# An antibody Fv against MntR

The starting design is an antibody Fv set against a mostly helical surface of MntR, a bacterial transcriptional regulator.

Target: MFESGEMYLETILILKKRNSLVRSIDIATELNFSKPSVSRAVGILKDDGYITVDASGAIELTDTGKEVAKYVYEKHKTLTQFFIEIAKVSPETAEEDACRIEHVISDETFQSLKRILEEKKI

Starting design: VH: QVQLQESGPGLVKPSETLSVTCTVSGGSSSFISKSWGWIRQPPGKGLEWIGSIDGTGSTSYNPSLKSRVTISVDTSKNQFSLKLSSVTAADTAVYYCARVIVLNHDLDGGPDPGWFYHWGQGTLVTVSS VL: DIQMTQSPSTLSASVGDSVTITCRASQSVGDDLAWYQQKPGKAPKLLIYKADLLNSGVPSRFSGSGSGTEFTLTISSLQPDDFATYYCQQYYSQPVTFGQGTKLEIK

Co-folded model of the target and the binder:
């Protein structure tokens, strides 16, 4: 999965919870991206089996796409929390850093950070 | 630098609906990933949480106000709004909007509780005939 | 609902003093507690979250401590800017609730 693909899937997951109907224009508006760029990304995600797009342009996550989106969302929230509680970083900086790091962090590193966060809560 | 600004009419008649809008500016990260709240303070009194909304549109309301409160979000304008119906003089207060920081987050639940990181300046709404 | 009770309601002190404000929860809130400062005609300002973590830009003379049901805010070496009303807030469970406030006045 390419890094920008994860951002699209996460955005679709969040938009679907807010609205029952999501199209490429809704993604473009949310991310402040050009319509051609969003259209290309949506095409790739569809071809790779992460989303479906019906005849009206309505987007749905496949089971595989939903699993990826949920995991990216979990990484976003867990990294943000780790940076605030453990690293003592301001909420603004923590959110920005989490948004960038969630797409590039290895699973091993993420799971280790998650364990540290869970142990500190106890 | 994130800034929050409340706007709305300063005077509302009894039994009508109080409406306040918060406009968010200056942030660099996505509005959709954040949580927002409304708090009020009657003149000379303490603070009362009214309700919160998250990026999914899910709301959580103070049970004391739940039957009268609606919070909504307009992500295209970076705004969220409060409506309080059937107001009385007891609803006279300064109304604050704020960014809520939530650490325990679950996609399947409503907004979890959190603290109020950035506050708007507040707007006084007086309920009077 | 978790009730938050602050003491004292009013506190008089002089510049240079150290003061302590107490917040008690009606049931355990862990460390899910915040402190706010409010000056007349102004919005509250976050001072402390997670009971003892200082918000960015808040002077180090402010400190928080406690867990469970009893919490304190300590202000060492009071400055003129510190005379305000202080509120605690739990965020352990909905509805989030505030203490009734402590007014810190200049002696």
């Amino acid at each position: 999965m390419f890094e920008s693909g994860e951002m699209y899937l996460e955005t679709i997951l969040i938009l679907k919870k807010r609205n029952s109907l999501v199209r490429s224009i809704d993604i473009a508006t949310e991310l402040n991206f050009s319509k051609p760029s969003v259209s290309r990304a949506v095409g790739i995600l569809k071809d790779d089996g992460y989303i479906t797009v019906d005849a009206s342009g309505a987007i749905e996550l496949t089971d595989t796409g939903k699993e990826v989106a949920k995991y990216v969302y979990e990484k976003h929230k867990t990294l943000t929390q780790f940076f605030i509680e453990i690293a003592k970083v301001s909420p603004e900086t923590a959110e920005e850093d989490a948004c960038r790091i969630e797409h590039v962090i290895s699973d091993e590193t993420f799971q280790s950070l998650k364990r540290i966060l869970e142990e500190k809560k106890i | 630098q994130v800034q929050l600004q409340e706007s709305g009419p300063g005077l509302v008649k009894p039994s009508e609906t109080l409406s306040v809008t918060c406009t968010v500016s200056g942030g660099s990260s996505s509005f959709i990933s954040k949580s927002w709240g409304w708090i009020r303070q009657p003149p000379g009194k303490g603070l009362e949480w009214i309700g919160s909304i998250d990026g999914t549109g899910s709301t959580s309301y103070n049970p004391s106000l739940k039957s009268r409160v609606t919070i909504s979000v307009d992500t295209s304008k970076n705004q969220f709004s409060l409506k309080l119906s059937s107001v009385t003089a007891a609803d006279t207060a300064v109304y604050y909007c704020a960014r809520v920081i939530v650490l325990n987050h679950d996609l399947d639940g409503g907004p979890d509780p959190g603290w109020f990181y950035h506050w708007g300046q507040g707007t006084l709404v007086t309920v009077s005939s | 609902d978790i009730q938050m009770t602050q003491s004292p309601s009013t506190l008089s002190a002089s510049v240079g003093d150290s003061v302590t404000i107490t917040c008690r929860a009606s049931q355990s809130v862990g460390d899910d507690l915040a402190w706010y400062q409010q000056k007349p005609g102004k919005a509250p300002k976050l001072l402390i979250y997670k009971a003892d973590l200082l918000n960015s830009g808040v002077p180090s003379r402010f400190s928080g401590s406690g867990s469970g049901t009893e919490f304190t805010l300590t202000i060492s070496s009071l400055q003129p800017d510190d005379f305000a009303t202080y509120y605690c807030q739990q965020y352990y469970s909905q509805p989030v609730t505030f203490g009734q406030g402590t007014k810190l006045e200049i002696k």

Numbering runs sequentially along each chain. Antibody residues are marked VH or VL, and unmarked residues belong to MntR. All structures and binding outcomes are computed, with no experimental support.

CDR-H3 supplies much of the interface: VH Leu103 lies against Gln81 and Glu85, VH His105 and VH Leu107 against Tyr73, and VH Asp108 pairs with Lys17. In CDR-H1, VH Ile32 rests against Ile14, Leu15, Arg18 and Glu30. The light chain reaches Ile84 and Lys88.

## CDR-H3 and the light-chain edge

Problem 1. If we introduce VH N104S in CDR-H3, should we expect the binder to improve?

Solution. No, expect no meaningful change. VH Asn104 hydrogen-bonds to Lys121, while the shorter serine only grazes Lys77. VH His105 also loses its hydrogen bond to Tyr73, so neither bond seems essential.

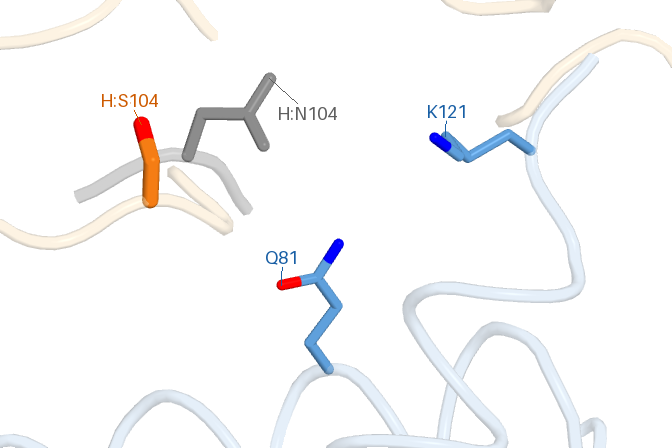
VH N104S beside Gln81 and Lys121, with the old side chain gray, the new one orange and target residues blue. In every panel, a dashed line is a polar contact in that particular model; the text follows the consensus of the predictions, so the two can differ.

Problem 2. Which direction does predicted binding move with VL S56H in CDR-L2?

Solution. Nowhere; it stays flat. The serine merely brushes Ser90, and histidine finds no lasting partner. A hydrogen bond from VH Ser28 to Glu96 disappears at no apparent cost.

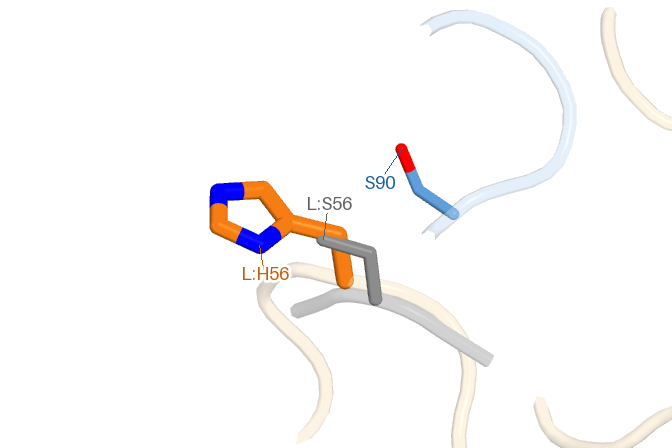
VL S56H beside Ser90.

Problem 3. Is predicted binding better after VH L103I in CDR-H3, or not?

Solution. Not better; unchanged. Isoleucine keeps leucine's contact with Gln81 but gives up Glu85. VH His105 and VH Leu107 lose contacts around Tyr73 and Lys77, while CDR-H2 reaches Tyr73 and VH Asn104 bonds to Thr78. The exchanges appear to cancel.

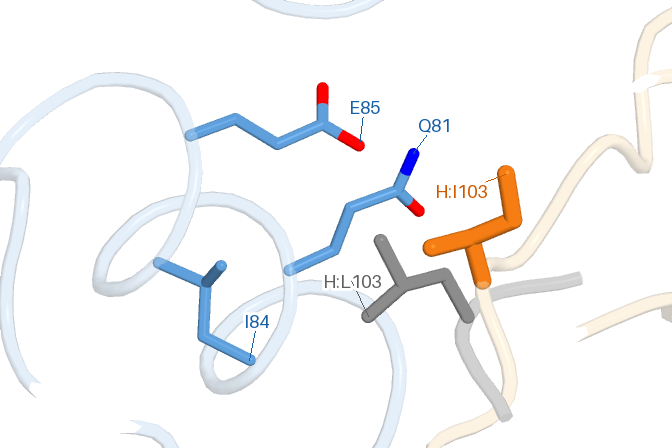
VH L103I beside Gln81, Ile84 and Glu85.

Problem 4. Should VH G110P in CDR-H3 be considered a downgrade from the running best?

Solution. No, it is a predicted upgrade and is carried forward. Neither residue holds a contact with MntR, so contacts do not explain the gain. Proline restricts the backbone far more than glycine and may steady the loop in a useful shape.

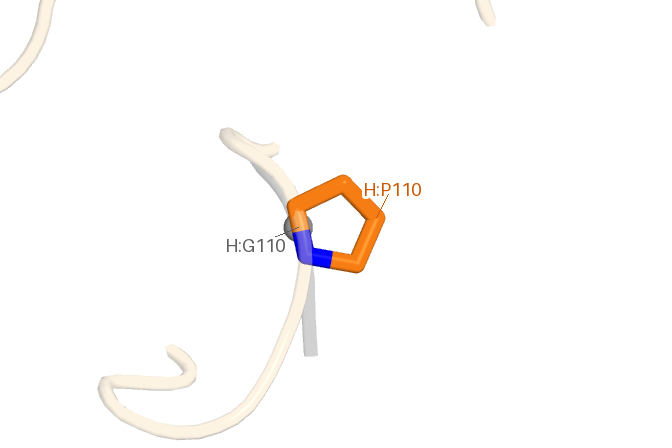
VH G110P, with no target residue near enough to draw.

Problem 5. Would the framework substitution VL Y49F be considered affinity-maturing?

Solution. No, predicted affinity stays flat. Tyrosine rests on Pro91 in the running best, and phenylalanine on Ile84. VH Gly55 loses a backbone hydrogen bond to Arg18, and VH His105 its packing against Tyr73. Either ring finds a nonpolar partner, suggesting the hydroxyl is dispensable.

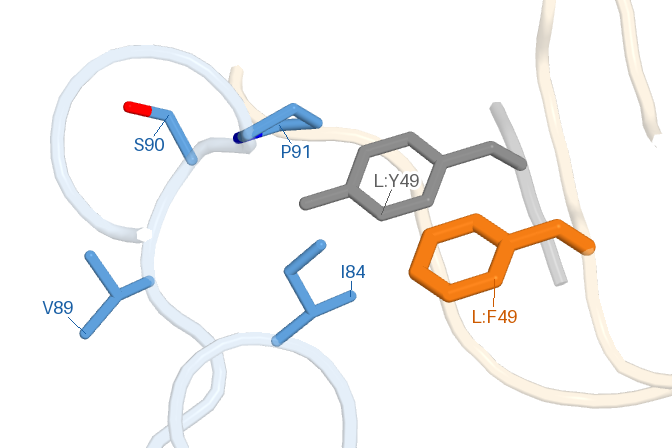
VL Y49F beside Ile84, Val89, Ser90 and Pro91.

Problem 6. Would VH Y117W in CDR-H3 be preferred over the running best for engaging the target?

Solution. No; neither is predicted to bind better. Tyrosine covers Pro91 and Glu92, whereas tryptophan keeps only Glu92. The larger ring apparently finds no extra surface to use.

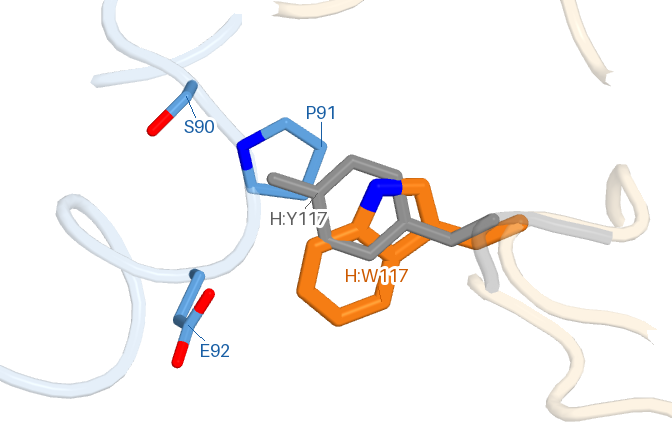
VH Y117W beside Ser90, Pro91 and Glu92.

## The surface around Ile14 and Tyr73

Problem 7. If we introduce VH L107T in CDR-H3, should we expect improvement?

Solution. No, expect a decline. Leucine spans Leu13, Lys17 and Tyr73, but threonine reaches only Tyr73. VH His105 also lets go of Tyr73, and a new hydrogen bond from VH Asn104 to Gln81 does not compensate. Threonine is probably too short and polar to cover this patch.

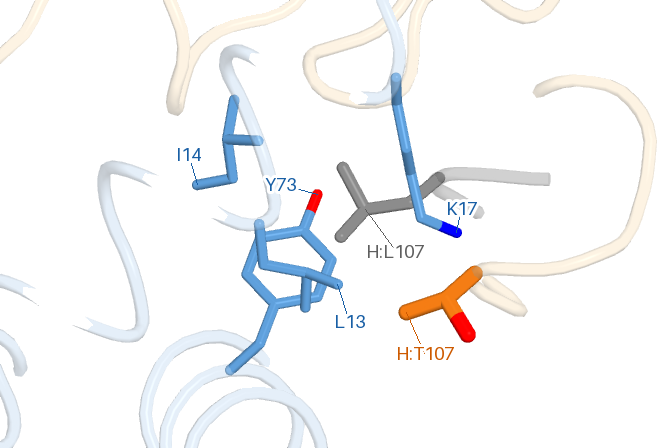
VH L107T beside Leu13, Ile14, Lys17 and Tyr73.

Problem 8. Which way does predicted binding move with VH I32S in CDR-H1?

Solution. It stays level. Isoleucine now lies against Thr11, Ile14 and Glu30, and serine trades that packing for a hydrogen bond to Glu30. The nearby carboxylate plausibly lets a small polar residue do as well as a hydrophobic one.

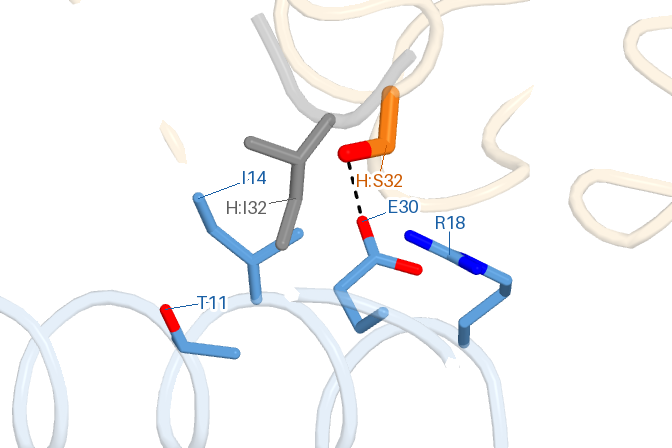
VH I32S beside Thr11, Ile14, Arg18 and Glu30.

Problem 9. Is predicted binding better after VH S33Y in CDR-H1, or not?

Solution. Better, yes, by a large margin, and it joins the running best. Serine hardly reaches His76 and Glu95. Tyrosine packs against Glu10, Tyr73, His76 and Cys99 and hydrogen-bonds to Glu10 and Glu102. Its ring appears to fill a vacant pocket while its hydroxyl meets the acids. VH His118 also gains a hydrogen bond to Glu92.

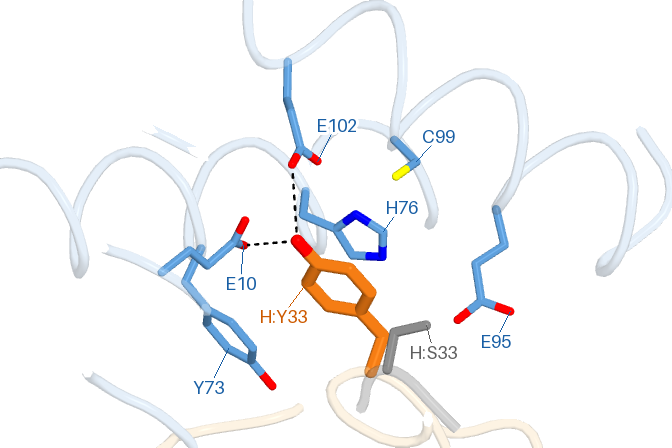
VH S33Y beside Glu10, Tyr73, His76, Glu95, Cys99 and Glu102.

Problem 10. Should VH Y33R be considered a downgrade from the running best?

Solution. Yes, a predicted downgrade. Arginine forms salt bridges with Glu10 and Glu102 and hydrogen-bonds to His76, but loses the ring's packing against Glu10, Tyr73 and Cys99. VH Thr56 and VH His105 lose packing too, while VH Ile32 and VH Thr75 gain contacts. Matching the pocket's charge seems to be worth less than filling it with a ring.

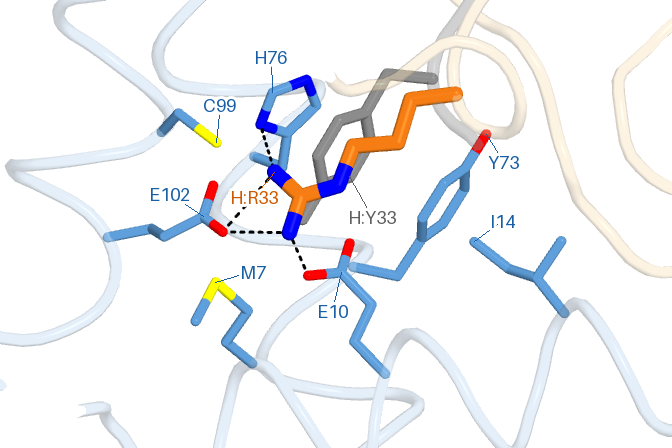
VH Y33R beside Glu10, Tyr73, His76, Cys99 and Glu102.

Problem 11. Would VH H105W in CDR-H3 be an affinity-maturing change?

Solution. No, modelled affinity holds steady. Tryptophan keeps histidine's packing against Tyr73 and Lys77 and adds Glu74, but drops the hydrogen bond to Tyr73. VH Leu107 slips off Leu13 and VH His118 releases Glu92, perhaps offsetting the wider coverage.

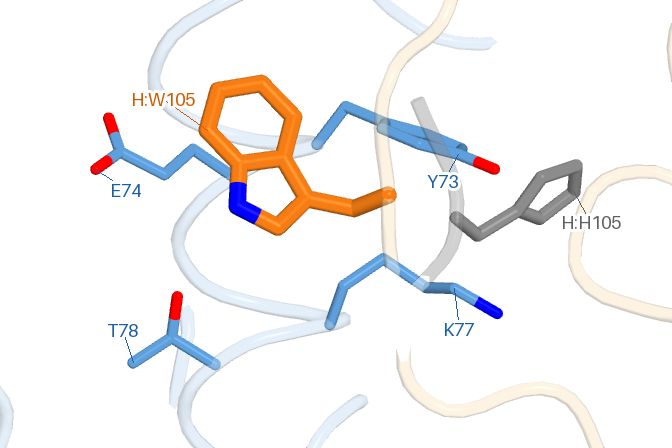
VH H105W beside Tyr73, Glu74, Lys77 and Thr78.

## Along CDR-H3

Problem 12. Would VH W115M be preferred over the running best?

Solution. No, the running best is predicted to bind better. Tryptophan only skims Ile84 and Pro91, and methionine skims Pro91. VH His105 loses its bond to Tyr73, but that is harmless in other steps, so contacts explain little. The bulky ring may support the loop from within the antibody.

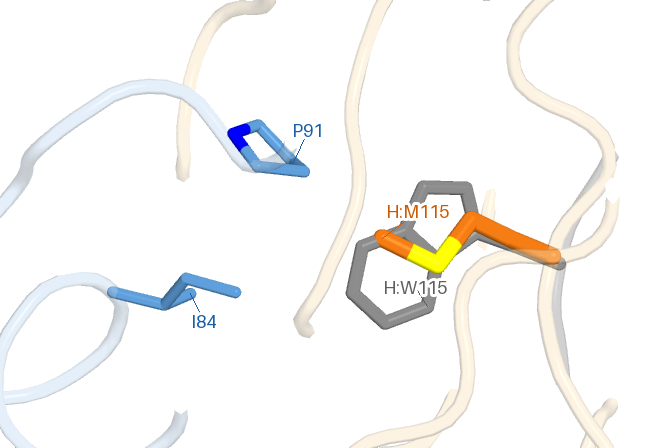
VH W115M beside Ile84 and Pro91.

Problem 13. If we introduce VH H105Y, should we expect the binder to improve?

Solution. No, expect much the same. Tyrosine lies against Tyr73 and Lys77 without histidine's hydrogen bond. Histidine, tryptophan and tyrosine all fare alike, suggesting that a flat ring is enough here.

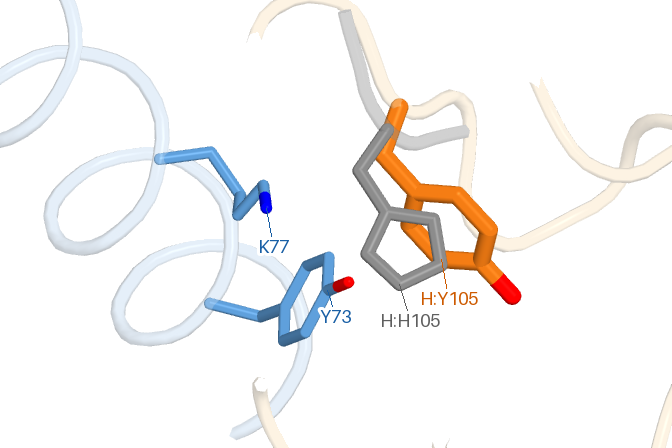
VH H105Y beside Tyr73 and Lys77.

Problem 14. Which direction does predicted binding move with VH L107F?

Solution. Neither up nor down. Phenylalanine retains Leu13, Lys17 and Tyr73, exchanges Ile14 for Lys70, and makes a backbone hydrogen bond to Lys17. VH Asp108 switches its salt bridge from Lys17 to Lys70, amid other polar rearrangements. Taken with step 7, this suggests the position needs hydrophobic bulk but is flexible about shape.

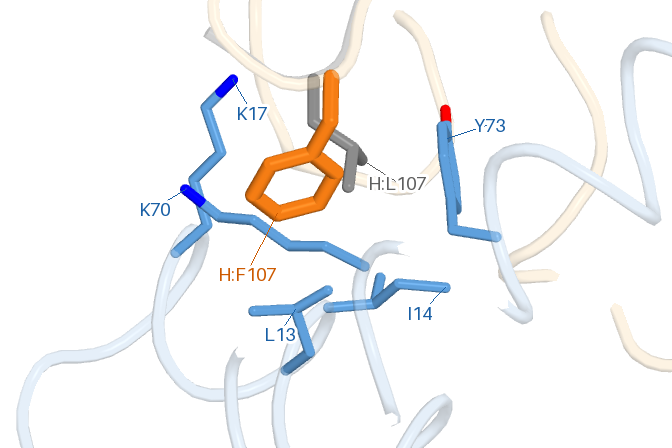
VH L107F beside Leu13, Ile14, Lys17, Lys70 and Tyr73.

Problem 15. Is predicted binding better after VH R99D, at the base of CDR-H3, or not?

Solution. Better, yes, and the substitution is kept. Arginine has a salt bridge with Glu95, while aspartate makes no lasting target contact. VL Lys50 gains a salt bridge with Glu85, but VH His105 and VH His118 lose hydrogen bonds and VH Leu107 leaves Leu13. These contacts do not clearly explain the gain, which may come from a change in how the loop sits.

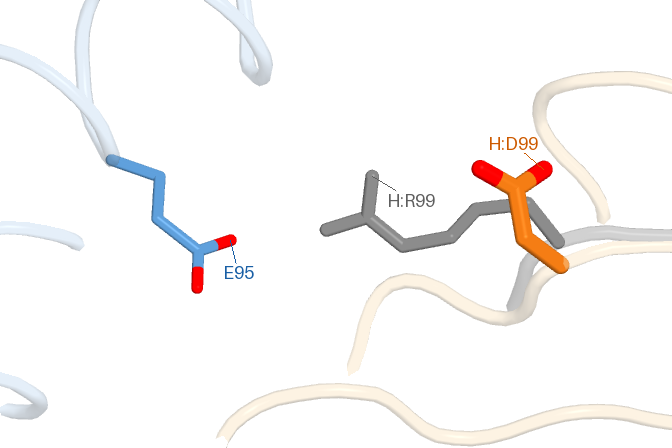
VH R99D beside Glu95.

## CDR-H1 and CDR-L2

Problem 16. Should the reversion VH Y33S be considered a downgrade from the running best?

Solution. Yes, a large predicted downgrade. Serine gives up the pocket packing and the bonds to Glu10 and Glu102, leaving a faint touch on Glu95. VH Phe31 loses its backbone bond to Glu30, and added packing by VH Thr75 and VH Leu107 cannot compensate. This mirrors step 9 and supports tyrosine's role as an anchor.

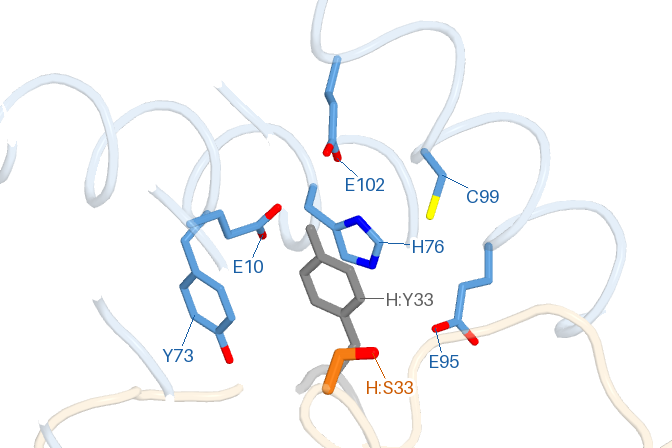
VH Y33S beside Glu10, Tyr73, His76, Glu95, Cys99 and Glu102.

Problem 17. Would VL S56T be considered affinity-maturing?

Solution. No, predicted affinity stays flat. Threonine, like serine, only brushes Ser90. Together with step 2, this suggests the position is too peripheral to matter much.

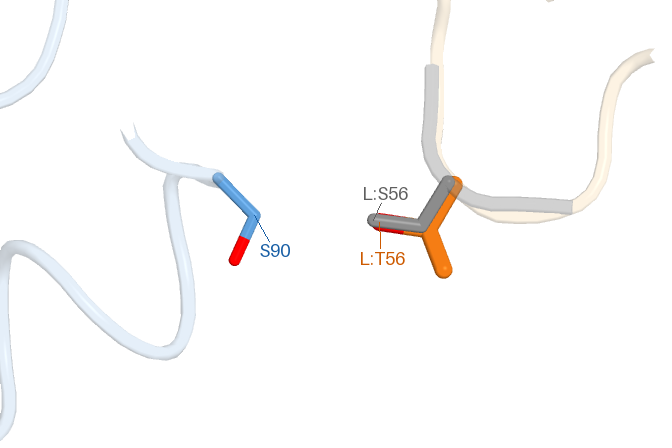
VL S56T beside Ser90.

## What MntR wants from a binder

The best design carries VH S33Y/R99D/G110P. Its interface is modelled with confidence, and it is predicted to bind far better than the starting design.

Final design: VH: QVQLQESGPGLVKPSETLSVTCTVSGGSSSFIYKSWGWIRQPPGKGLEWIGSIDGTGSTSYNPSLKSRVTISVDTSKNQFSLKLSSVTAADTAVYYCADVIVLNHDLDGPPDPGWFYHWGQGTLVTVSS VL: DIQMTQSPSTLSASVGDSVTITCRASQSVGDDLAWYQQKPGKAPKLLIYKADLLNSGVPSRFSGSGSGTEFTLTISSLQPDDFATYYCQQYYSQPVTFGQGTKLEIK

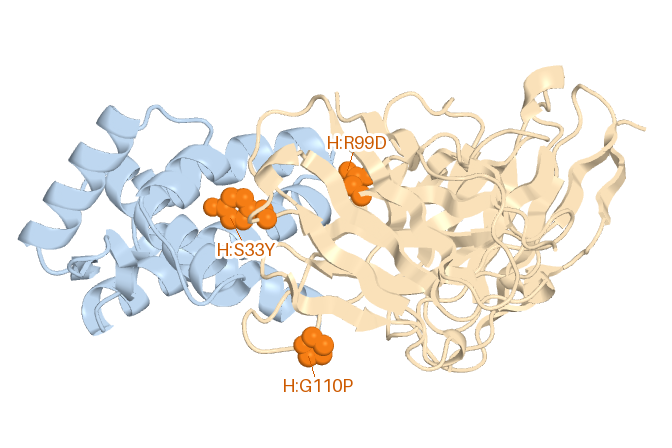
The final complex, with MntR pale blue, the Fv pale orange and the side chains that differ from the start as orange spheres.

Above all, the predictions favor tyrosine at VH 33, with its ring among Tyr73, His76 and Cys99 and hydrogen bonds to Glu10 and Glu102. They also favor leucine or phenylalanine at VH 107, across Lys17 and Tyr73. Every ring tried at VH 105 suits Tyr73 and Lys77, and either leucine or isoleucine at VH 103 suits Gln81. Salt bridges from VH Asp108 to Lys17 and from VL Lys50 to Glu85 flank these contacts, though neither is tested directly.

Within CDR-H3, the predictions prefer VH Asp99, VH Pro110 and VH Trp115, which make little or no target contact and may shape the loop. The substitutions tried at VH 32, 104 and 117 and at VL 49 and 56 make little difference. The choices to avoid, by these predictions, are serine or arginine at VH 33, threonine at VH 107 and methionine at VH 115. Although the surface is rich in glutamates, arginines that pair with them are outperformed at both VH 33 and VH 99.